# Designing a minibinder against a Dyadobacter dehydratase

The target is 3-hydroxyacyl-[acyl-carrier-protein] dehydratase from Dyadobacter.

Target sequence: MNTLLNHLYSIENLAGTDTSLTASIRLNADHAVYLGHFPGNPITPGVVQMDFVKEALQQQLGRKLRMKSMKTCKFLQIVNPTETPVLNLEINFNDGEFLEVSAAGVYGETVYFKMQSSYV

Starting minibinder: DEDKMRIEFLVPKELAEKFVSYHRKQIAELLPNLGPEDVKVSAEIEGIDFDGEVISGGDKAFVVVEFDKKKLTPADIDQIFSGKGLHLFPFFQ

Predicted starting complex, target first:
């Protein structure tokens, strides 16, 4: 299966420390997924939003990650790629025995999703 | 709670049953080995913030998908959170 990165979205302005990461996600409103999800009303799937976080962390850390668990994930607002073509990530993490992550997707004052997850 | 994986969507109350039905159907198609007790999909008028405090959706509802993590294999987790799960967790507002 093709990856979502560089097909449905791209990562820009990635910057971070040993414990934090910010990035901008640029969505591709022309991606075929939006034809089926949903005609005339494009909505970014929740699984895609989870992928933003994993892929940004992989770029920051320079290694592949595999989700170990998801404590919680909340989808609070629809990410419509024509209305919100860019979504900013705010990620805090602790790279210990497992990579423990707290992430949010935001734009302006609006929080679109929040998640707490761990990776190996 | 550490044995559960929980995904929540804040949606209009009038659409909550539609989202519950959708997710039950889509998860059953993606993971046909899971029984009805292995994944729960419900609509709730209150949620829990990241600090553990109860929050109200007001005129909206939380659609909650909760997996029993002990019933998921690593392959199931990959299937949910990789490209094959692209149709999971849509929501309207």
């Amino acid at each position: 299966m093709n990856t979502l990165l560089n097909h449905l979205y791209s990562i820009e302005n990635l910057a971070g420390t040993d414990t934090s990461l910010t990035a901008s996600i640029r969505l591709n409103a022309d991606h075929a997924v939006y034809l089926g999800h949903f005609p005339g009303n494009p909505i970014t799937p929740g699984v895609v939003q989870m992928d933003f976080v994993k892929e940004a962390l992989q770029q920051q850390l320079g290694r592949k990650l595999r989700m170990k668990s998801m404590k919680t994930c909340k989808f609070l607002q629809i990410v419509n790629p024509t209305e919100t073509p860019v979504l900013n990530l705010e990620i805090n993490f602790n790279d210990g025995e497992f990579l423990e992550v707290s992430a949010a997707g935001v734009y302006g004052e609006t929080v679109y999703f929040k998640m707490q997850s761990s990776y190996v | 709670d550490e044995d559960k994986m929980r995904i929540e969507f804040l949606v209009p109350k009038e659409l909550a049953e539609k989202f519950v039905s959708y997710h039950r159907k889509q998860i059953a198609e993606l993971l046909p080995n899971l029984g009805p007790e292995d994944v729960k999909v419900s609509a709730e008028i209150e949620g829990i913030d990241f600090d553990g405090e109860v929050i109200s959706g007001g005129d909206k509802a939380f659609v909650v998908v909760e997996f029993d993590k002990k019933k998921l294999t690593p392959a199931d987790i990959d299937q949910i959170f990789s490209g094959k799960g692209l149709h999971l967790f849509p929501f309207f507002q």

All structures and binding effects described here are computed predictions, and none has been measured.

## The second helix and the flanking loops

Step 1 makes F81L in the binder's second helix, and the predicted effect is positive. Phe81 lies against the target's Met50, Met67 and Met70. Leucine keeps Met50 and Met67, while the binder's Ile7 takes up Met70 and its Phe89 reaches target Phe75. A smaller hydrophobic side chain may let its neighbours settle better against this methionine-rich patch, although the salt bridge from binder Glu8 to target Lys74 is lost. F81L enters the working design.

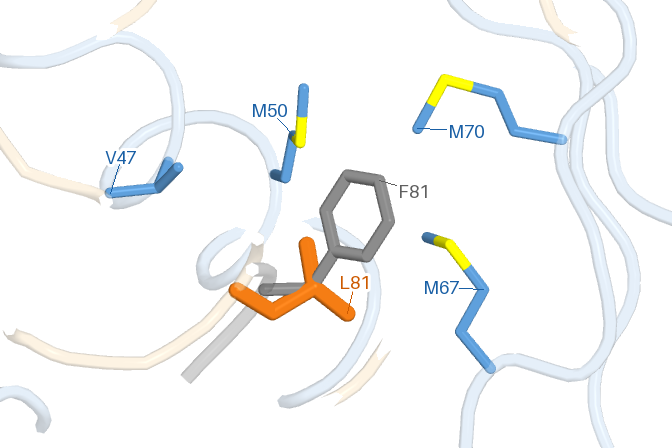
F81L beside target Val47, Met50, Met67 and Met70, with the old side chain gray, the new one orange and target residues blue. Each close-up shows one of several predicted models, with close polar atoms joined by dashes; the text counts only contacts that most of the models share.

Step 2 combines F50R and L88Y, with a strongly negative predicted effect. Binder Phe50 rests on target Lys114, whereas arginine only grazes Thr72. Tyr88 loses the faint contact that leucine makes with target Gly46, and the binder shifts. Putting a positive charge near a lysine is a plausible cause, but the two mutations cannot be separated, and neither is kept.

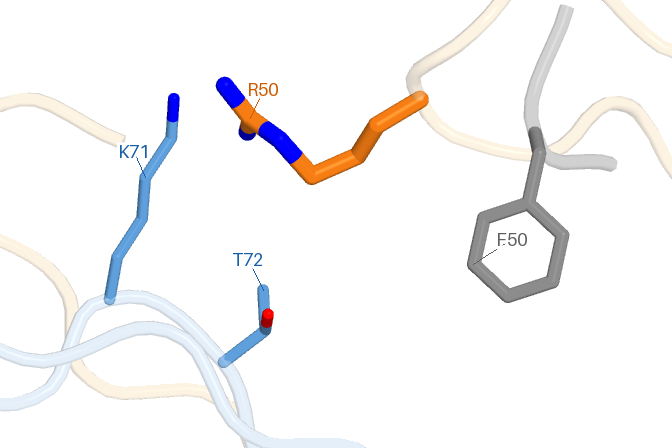
F50R near target Lys71 and Thr72, with the old binder superposed on the new pose.

## The first strand and the C-terminal loop

In step 3, R6L leaves predicted binding essentially unchanged. Both side chains allow the same backbone hydrogen bonds to target Lys71 and Cys73, as expected of strand pairing, which is main-chain chemistry. Leucine adds packing against Thr72 without evident benefit, so Arg6 stays.

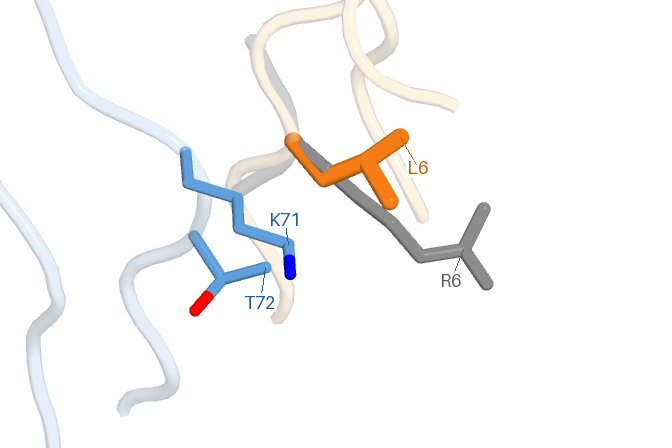
R6L alongside target Lys71 and Thr72.

Step 4 pairs K4W with F89L, and the predicted effect is negative. Binder position 4 only brushes the target as either lysine or tryptophan. Phe89, however, has a backbone hydrogen bond to target Gly46 and lies against Met50 and Phe75. Leucine gives these up and moves to His37 and Ile43, while the binder's second helix loses some packing. Leaving that hydrophobic site is the likelier cause, though it is not isolated here. Both mutations are dropped.

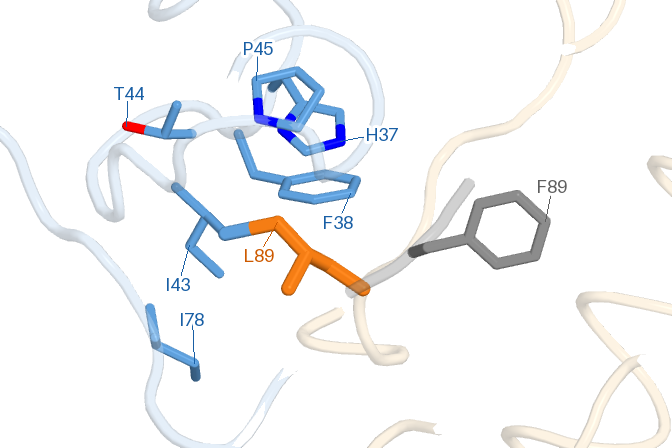
F89L with target His37, Phe38, Ile43, Thr44, Pro45 and Ile78, the old binder overlaid on the new pose.

Step 5 makes F89N alone. The predicted effect is large and negative. Asparagine holds no stable contact with the target, so the Gly46 hydrogen bond goes along with the packing on Met50 and Phe75. Binder Ile77 also leaves target Met67. A small polar amide is a poor match for these nonpolar groups, and the ring probably holds the loop's backbone in place too. Phe89 stays.

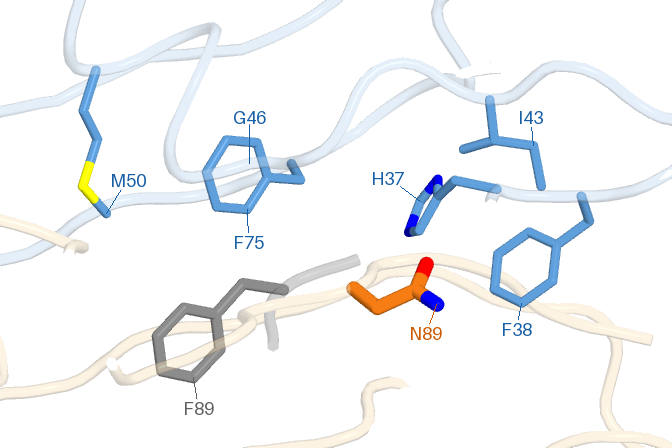
F89N among target His37, Phe38, Ile43, Gly46, Met50 and Phe75.

## The binder's periphery and the surroundings of target Lys74

For D1S, in step 6, the predicted effect is neutral. Neither aspartate nor serine at the binder's N-terminus makes lasting contact with the target, and the mutation is not taken up.

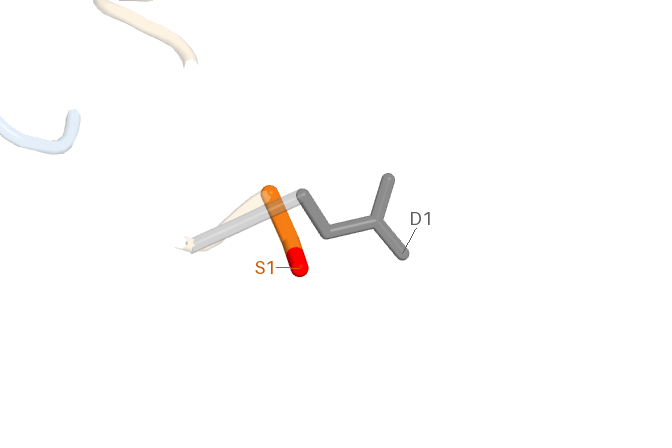
D1S, with no target residue close enough to draw.

Step 7 brings G52D, which also makes no appreciable predicted difference. This position in the binder's fourth strand stays clear of the target before and after, so the new charge has no partner there. Gly52 remains.

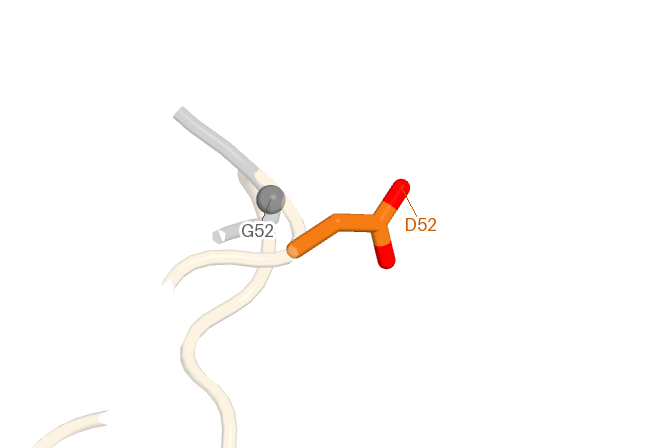
G52D, with no target residue near enough to show.

Step 8 introduces R24K, G47S and V65I together, and the predicted effect is positive. Binder positions 24 and 65, in the first helix and fifth strand, make no steady target contact in either form. In the third strand, Ser47 forms a hydrogen bond to target Lys74 that glycine does not.

Around it, binder Glu8 regains its salt bridge to Lys74, Asp49 pairs with target Lys114, and Phe62 meets target Leu76, though Leu10 loses its backbone bond to target Phe75. Better polar partners for the two lysines could explain the gain, but no single mutation can be credited. All three join the working design.

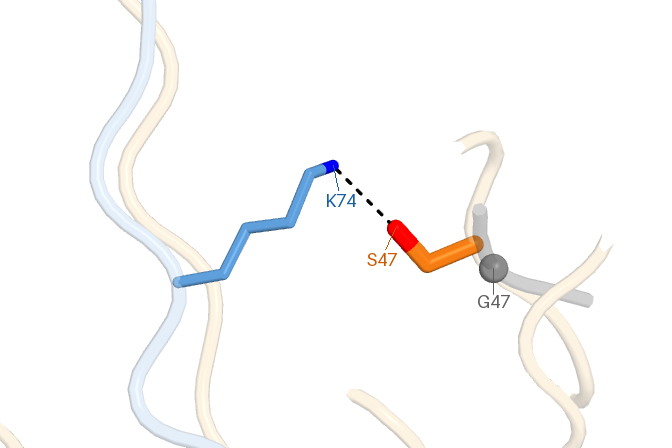
G47S next to target Lys74.

Step 9 changes the first strand with R6E, E8D and L10V, and the net predicted effect is negligible. Glu6 keeps the backbone pairing and adds a salt bridge to target Lys74. Asp8 preserves the glutamate's bridge to that lysine and its backbone bonds to Cys73 and Phe75. Val10 still touches Leu76 and restores the backbone bond to Phe75. Perhaps Lys74 already has enough partners that another acid adds little. The working design is unchanged.

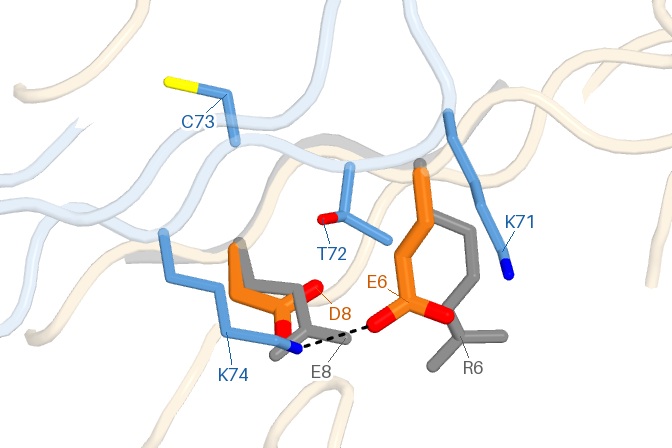
E8D and R6E along target Lys71, Thr72, Cys73 and Lys74.

## The C-terminal loop and its neighbours

Step 10 makes G83E and F91M, for a positive predicted effect. Binder residue 83, in the loop after the second helix, has no steady target contact either way. Phe91 sits on target Phe38, while methionine only skims Phe38, Ile43 and Ile78, and binder Gln93 now settles against Ile78. A flexible side chain might ease the fit of the tail, but the contacts do not really explain the gain. Both mutations are carried forward.

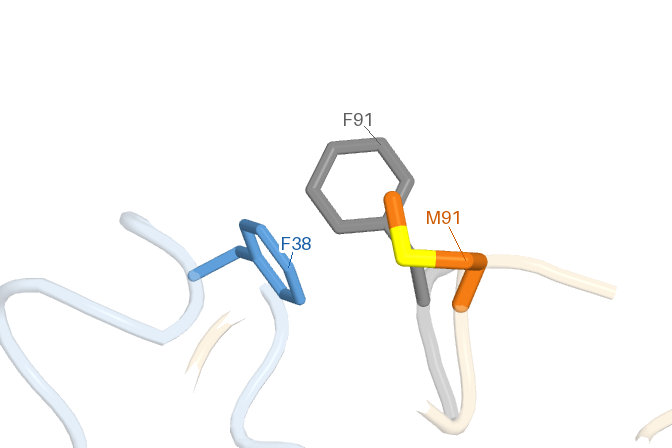
F91M beside target Phe38.

With R6L, L72I and F89N in step 11, the predicted effect is strongly negative. Asn89 again loses the site formed by target Gly46, Val47, Met50 and Phe75. The binder shifts, Leu6 loses the backbone pairing, and binder residues 47 to 49 let go of target Lys74 and Lys114. Binder position 72 is off the interface in both forms. Given step 5, F89N could well suffice to explain this, and all three are discarded.

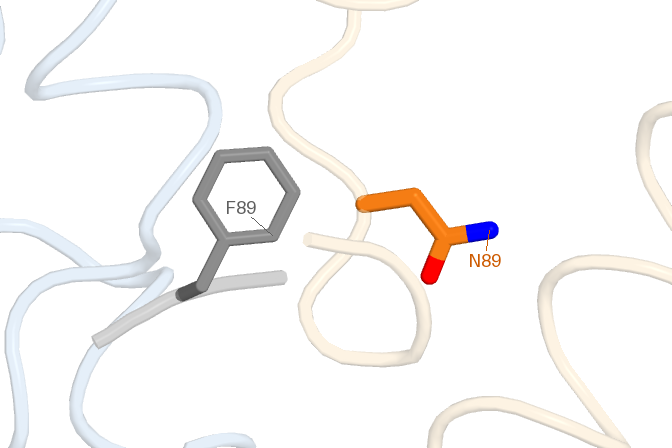
F89N with the old binder laid over the new pose and no target residue within drawing range.

Step 12 combines R6L and G52D, and the predicted effect is negative. Leu6 keeps arginine's backbone bonds to target Lys71 and Cys73 and its packing on Thr72, while Asp52 stays away from the target. The contacts offer no explanation. Each mutation was neutral alone in an earlier working design, so such neutrality need not survive a new combination or background. Neither is kept.

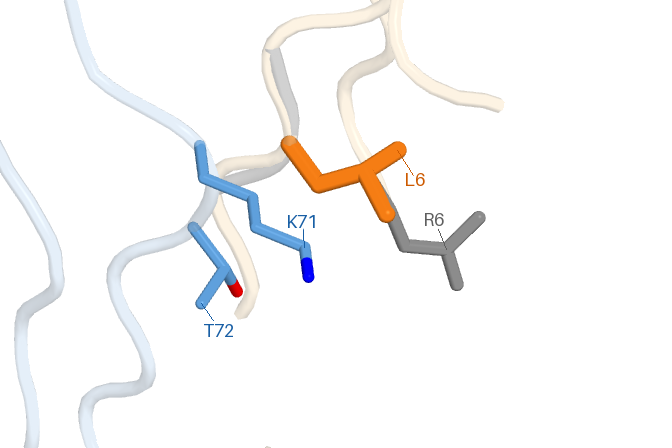
R6L against target Lys71 and Thr72.

Step 13 applies F89N alone to the current working design, giving a large negative predicted effect. The hydrogen bond to target Gly46 and the surrounding hydrophobic packing disappear, and binder Ile77 and Gln93 release target Met67 and Ile78. Losses on both sides of the loop support the view that Phe89 anchors the region, and it is retained.

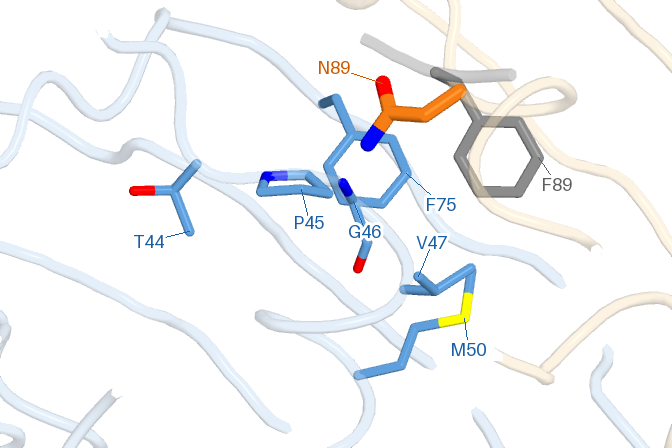
F89N with target Thr44, Pro45, Gly46, Val47, Met50 and Phe75.

In step 14, G52D, L72I and F92N together have a strongly negative predicted effect. Binder positions 52 and 72 remain out of contact. Phe92 lies against target Phe38 and Asn41, whereas asparagine finds no stable partner, and the binder adopts a different pose. The lost aromatic packing is the natural suspect, although F92N is never tested alone. The set is rejected.

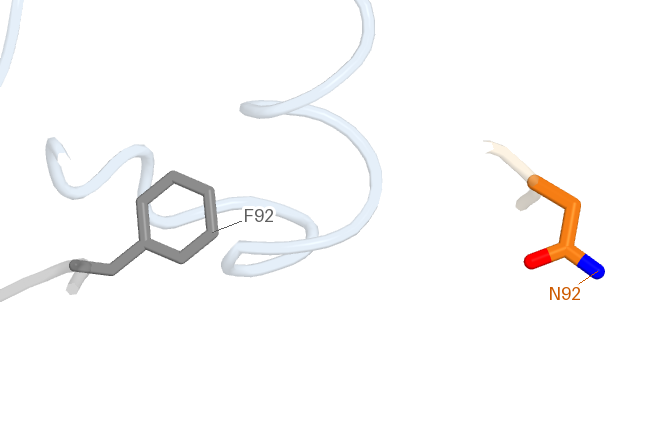
F92N with the old binder superposed on the new pose and no target residue close enough to draw.

## The strand beside target Phe75 and Leu76

Step 15 tests F9V, with a roughly neutral predicted effect. Valine touches target Phe75 as phenylalanine does, and binder Leu10 recovers its backbone bond to that residue. A smaller, strand-favoring hydrophobic residue appears sufficient here, but it brings no advantage and Phe9 stays.

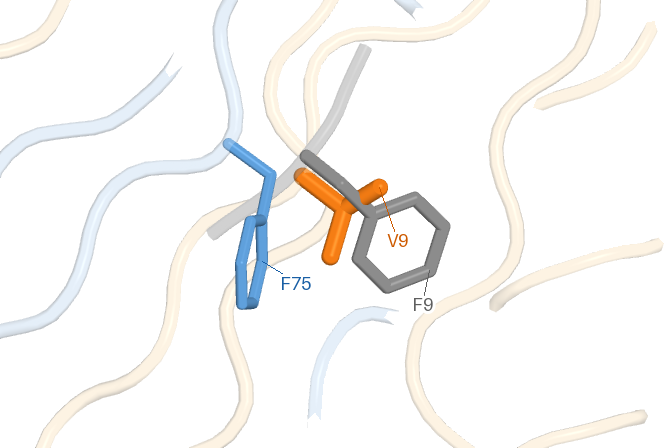
F9V against target Phe75.

Step 16 makes L10Y, I48F and G85R, and the predicted effect is large and negative. Tyr10 keeps leucine's contact with target Leu76 and adds a backbone bond to Phe75, while Phe48 retains isoleucine's backbone bond to Lys74. Arg85 loses glycine's slight touch on target Val47, and binder Ile77 and Gln93 come away from target Met67 and Ile78. Three bulkier residues may strain the binder's fold or loop, but the contacts do not single out a cause. None is kept.

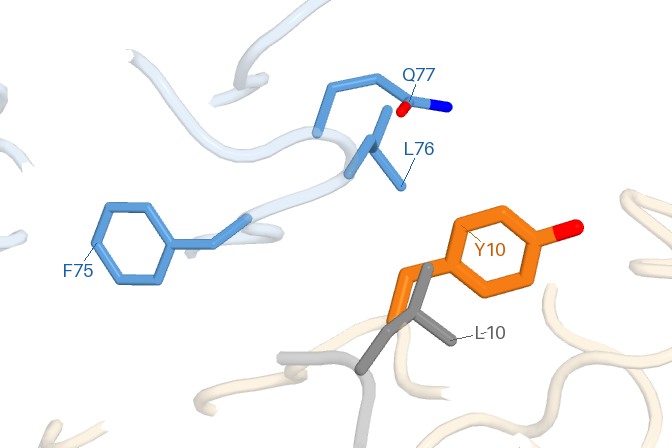
L10Y near target Phe75, Leu76 and Gln77.

## What the target wants from a binder

The best design is the one from step 10, carrying R24K, G47S, V65I, F81L, G83E and F91M. Its predicted binding is far better than that of the starting design, and its interface is modelled with confidence.

Final sequence: DEDKMRIEFLVPKELAEKFVSYHKKQIAELLPNLGPEDVKVSAEIESIDFDGEVISGGDKAFVVIEFDKKKLTPADIDQILSEKGLHLFPMFQ

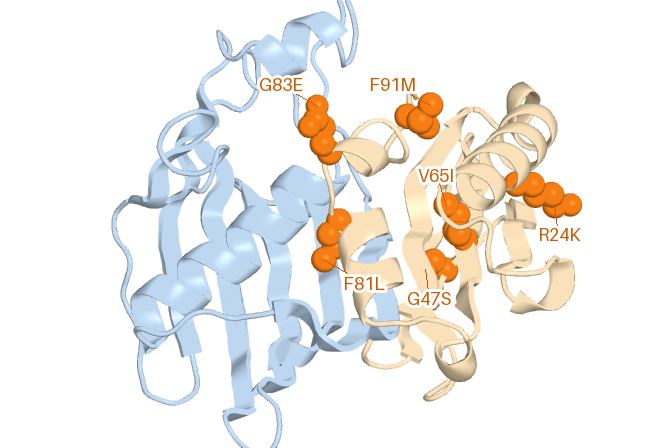
The final complex, with the target pale blue, the binder pale orange and side chains that differ from the start as orange spheres.

The predictions favor a binder strand whose backbone, at positions 6 and 8, pairs with target Lys71, Cys73 and Phe75. Its side chains have some latitude, with an acid at 8 facing target Lys74 and hydrophobic residues at 7, 9 and 10 covering target Phe75 and Leu76. Nearby, the favored design offers Ser47 to target Lys74, Asp49 to Lys114, and Phe50 to the surface around both lysines.

On the hydrophobic side, the best-supported preference is for phenylalanine at binder position 89, against target Gly46, Val47, Met50 and Phe75. Leucine is preferred to phenylalanine at 81, beside target Met67. Phe92 is probably worth keeping against target Phe38, while position 91 can do without a ring.

The predictions argue most clearly against a small polar residue at 89. More tentatively, they disfavor asparagine at 92, arginine at 50, added bulk at 10, 48 and 85 together, and combining mutations merely because each looks harmless alone.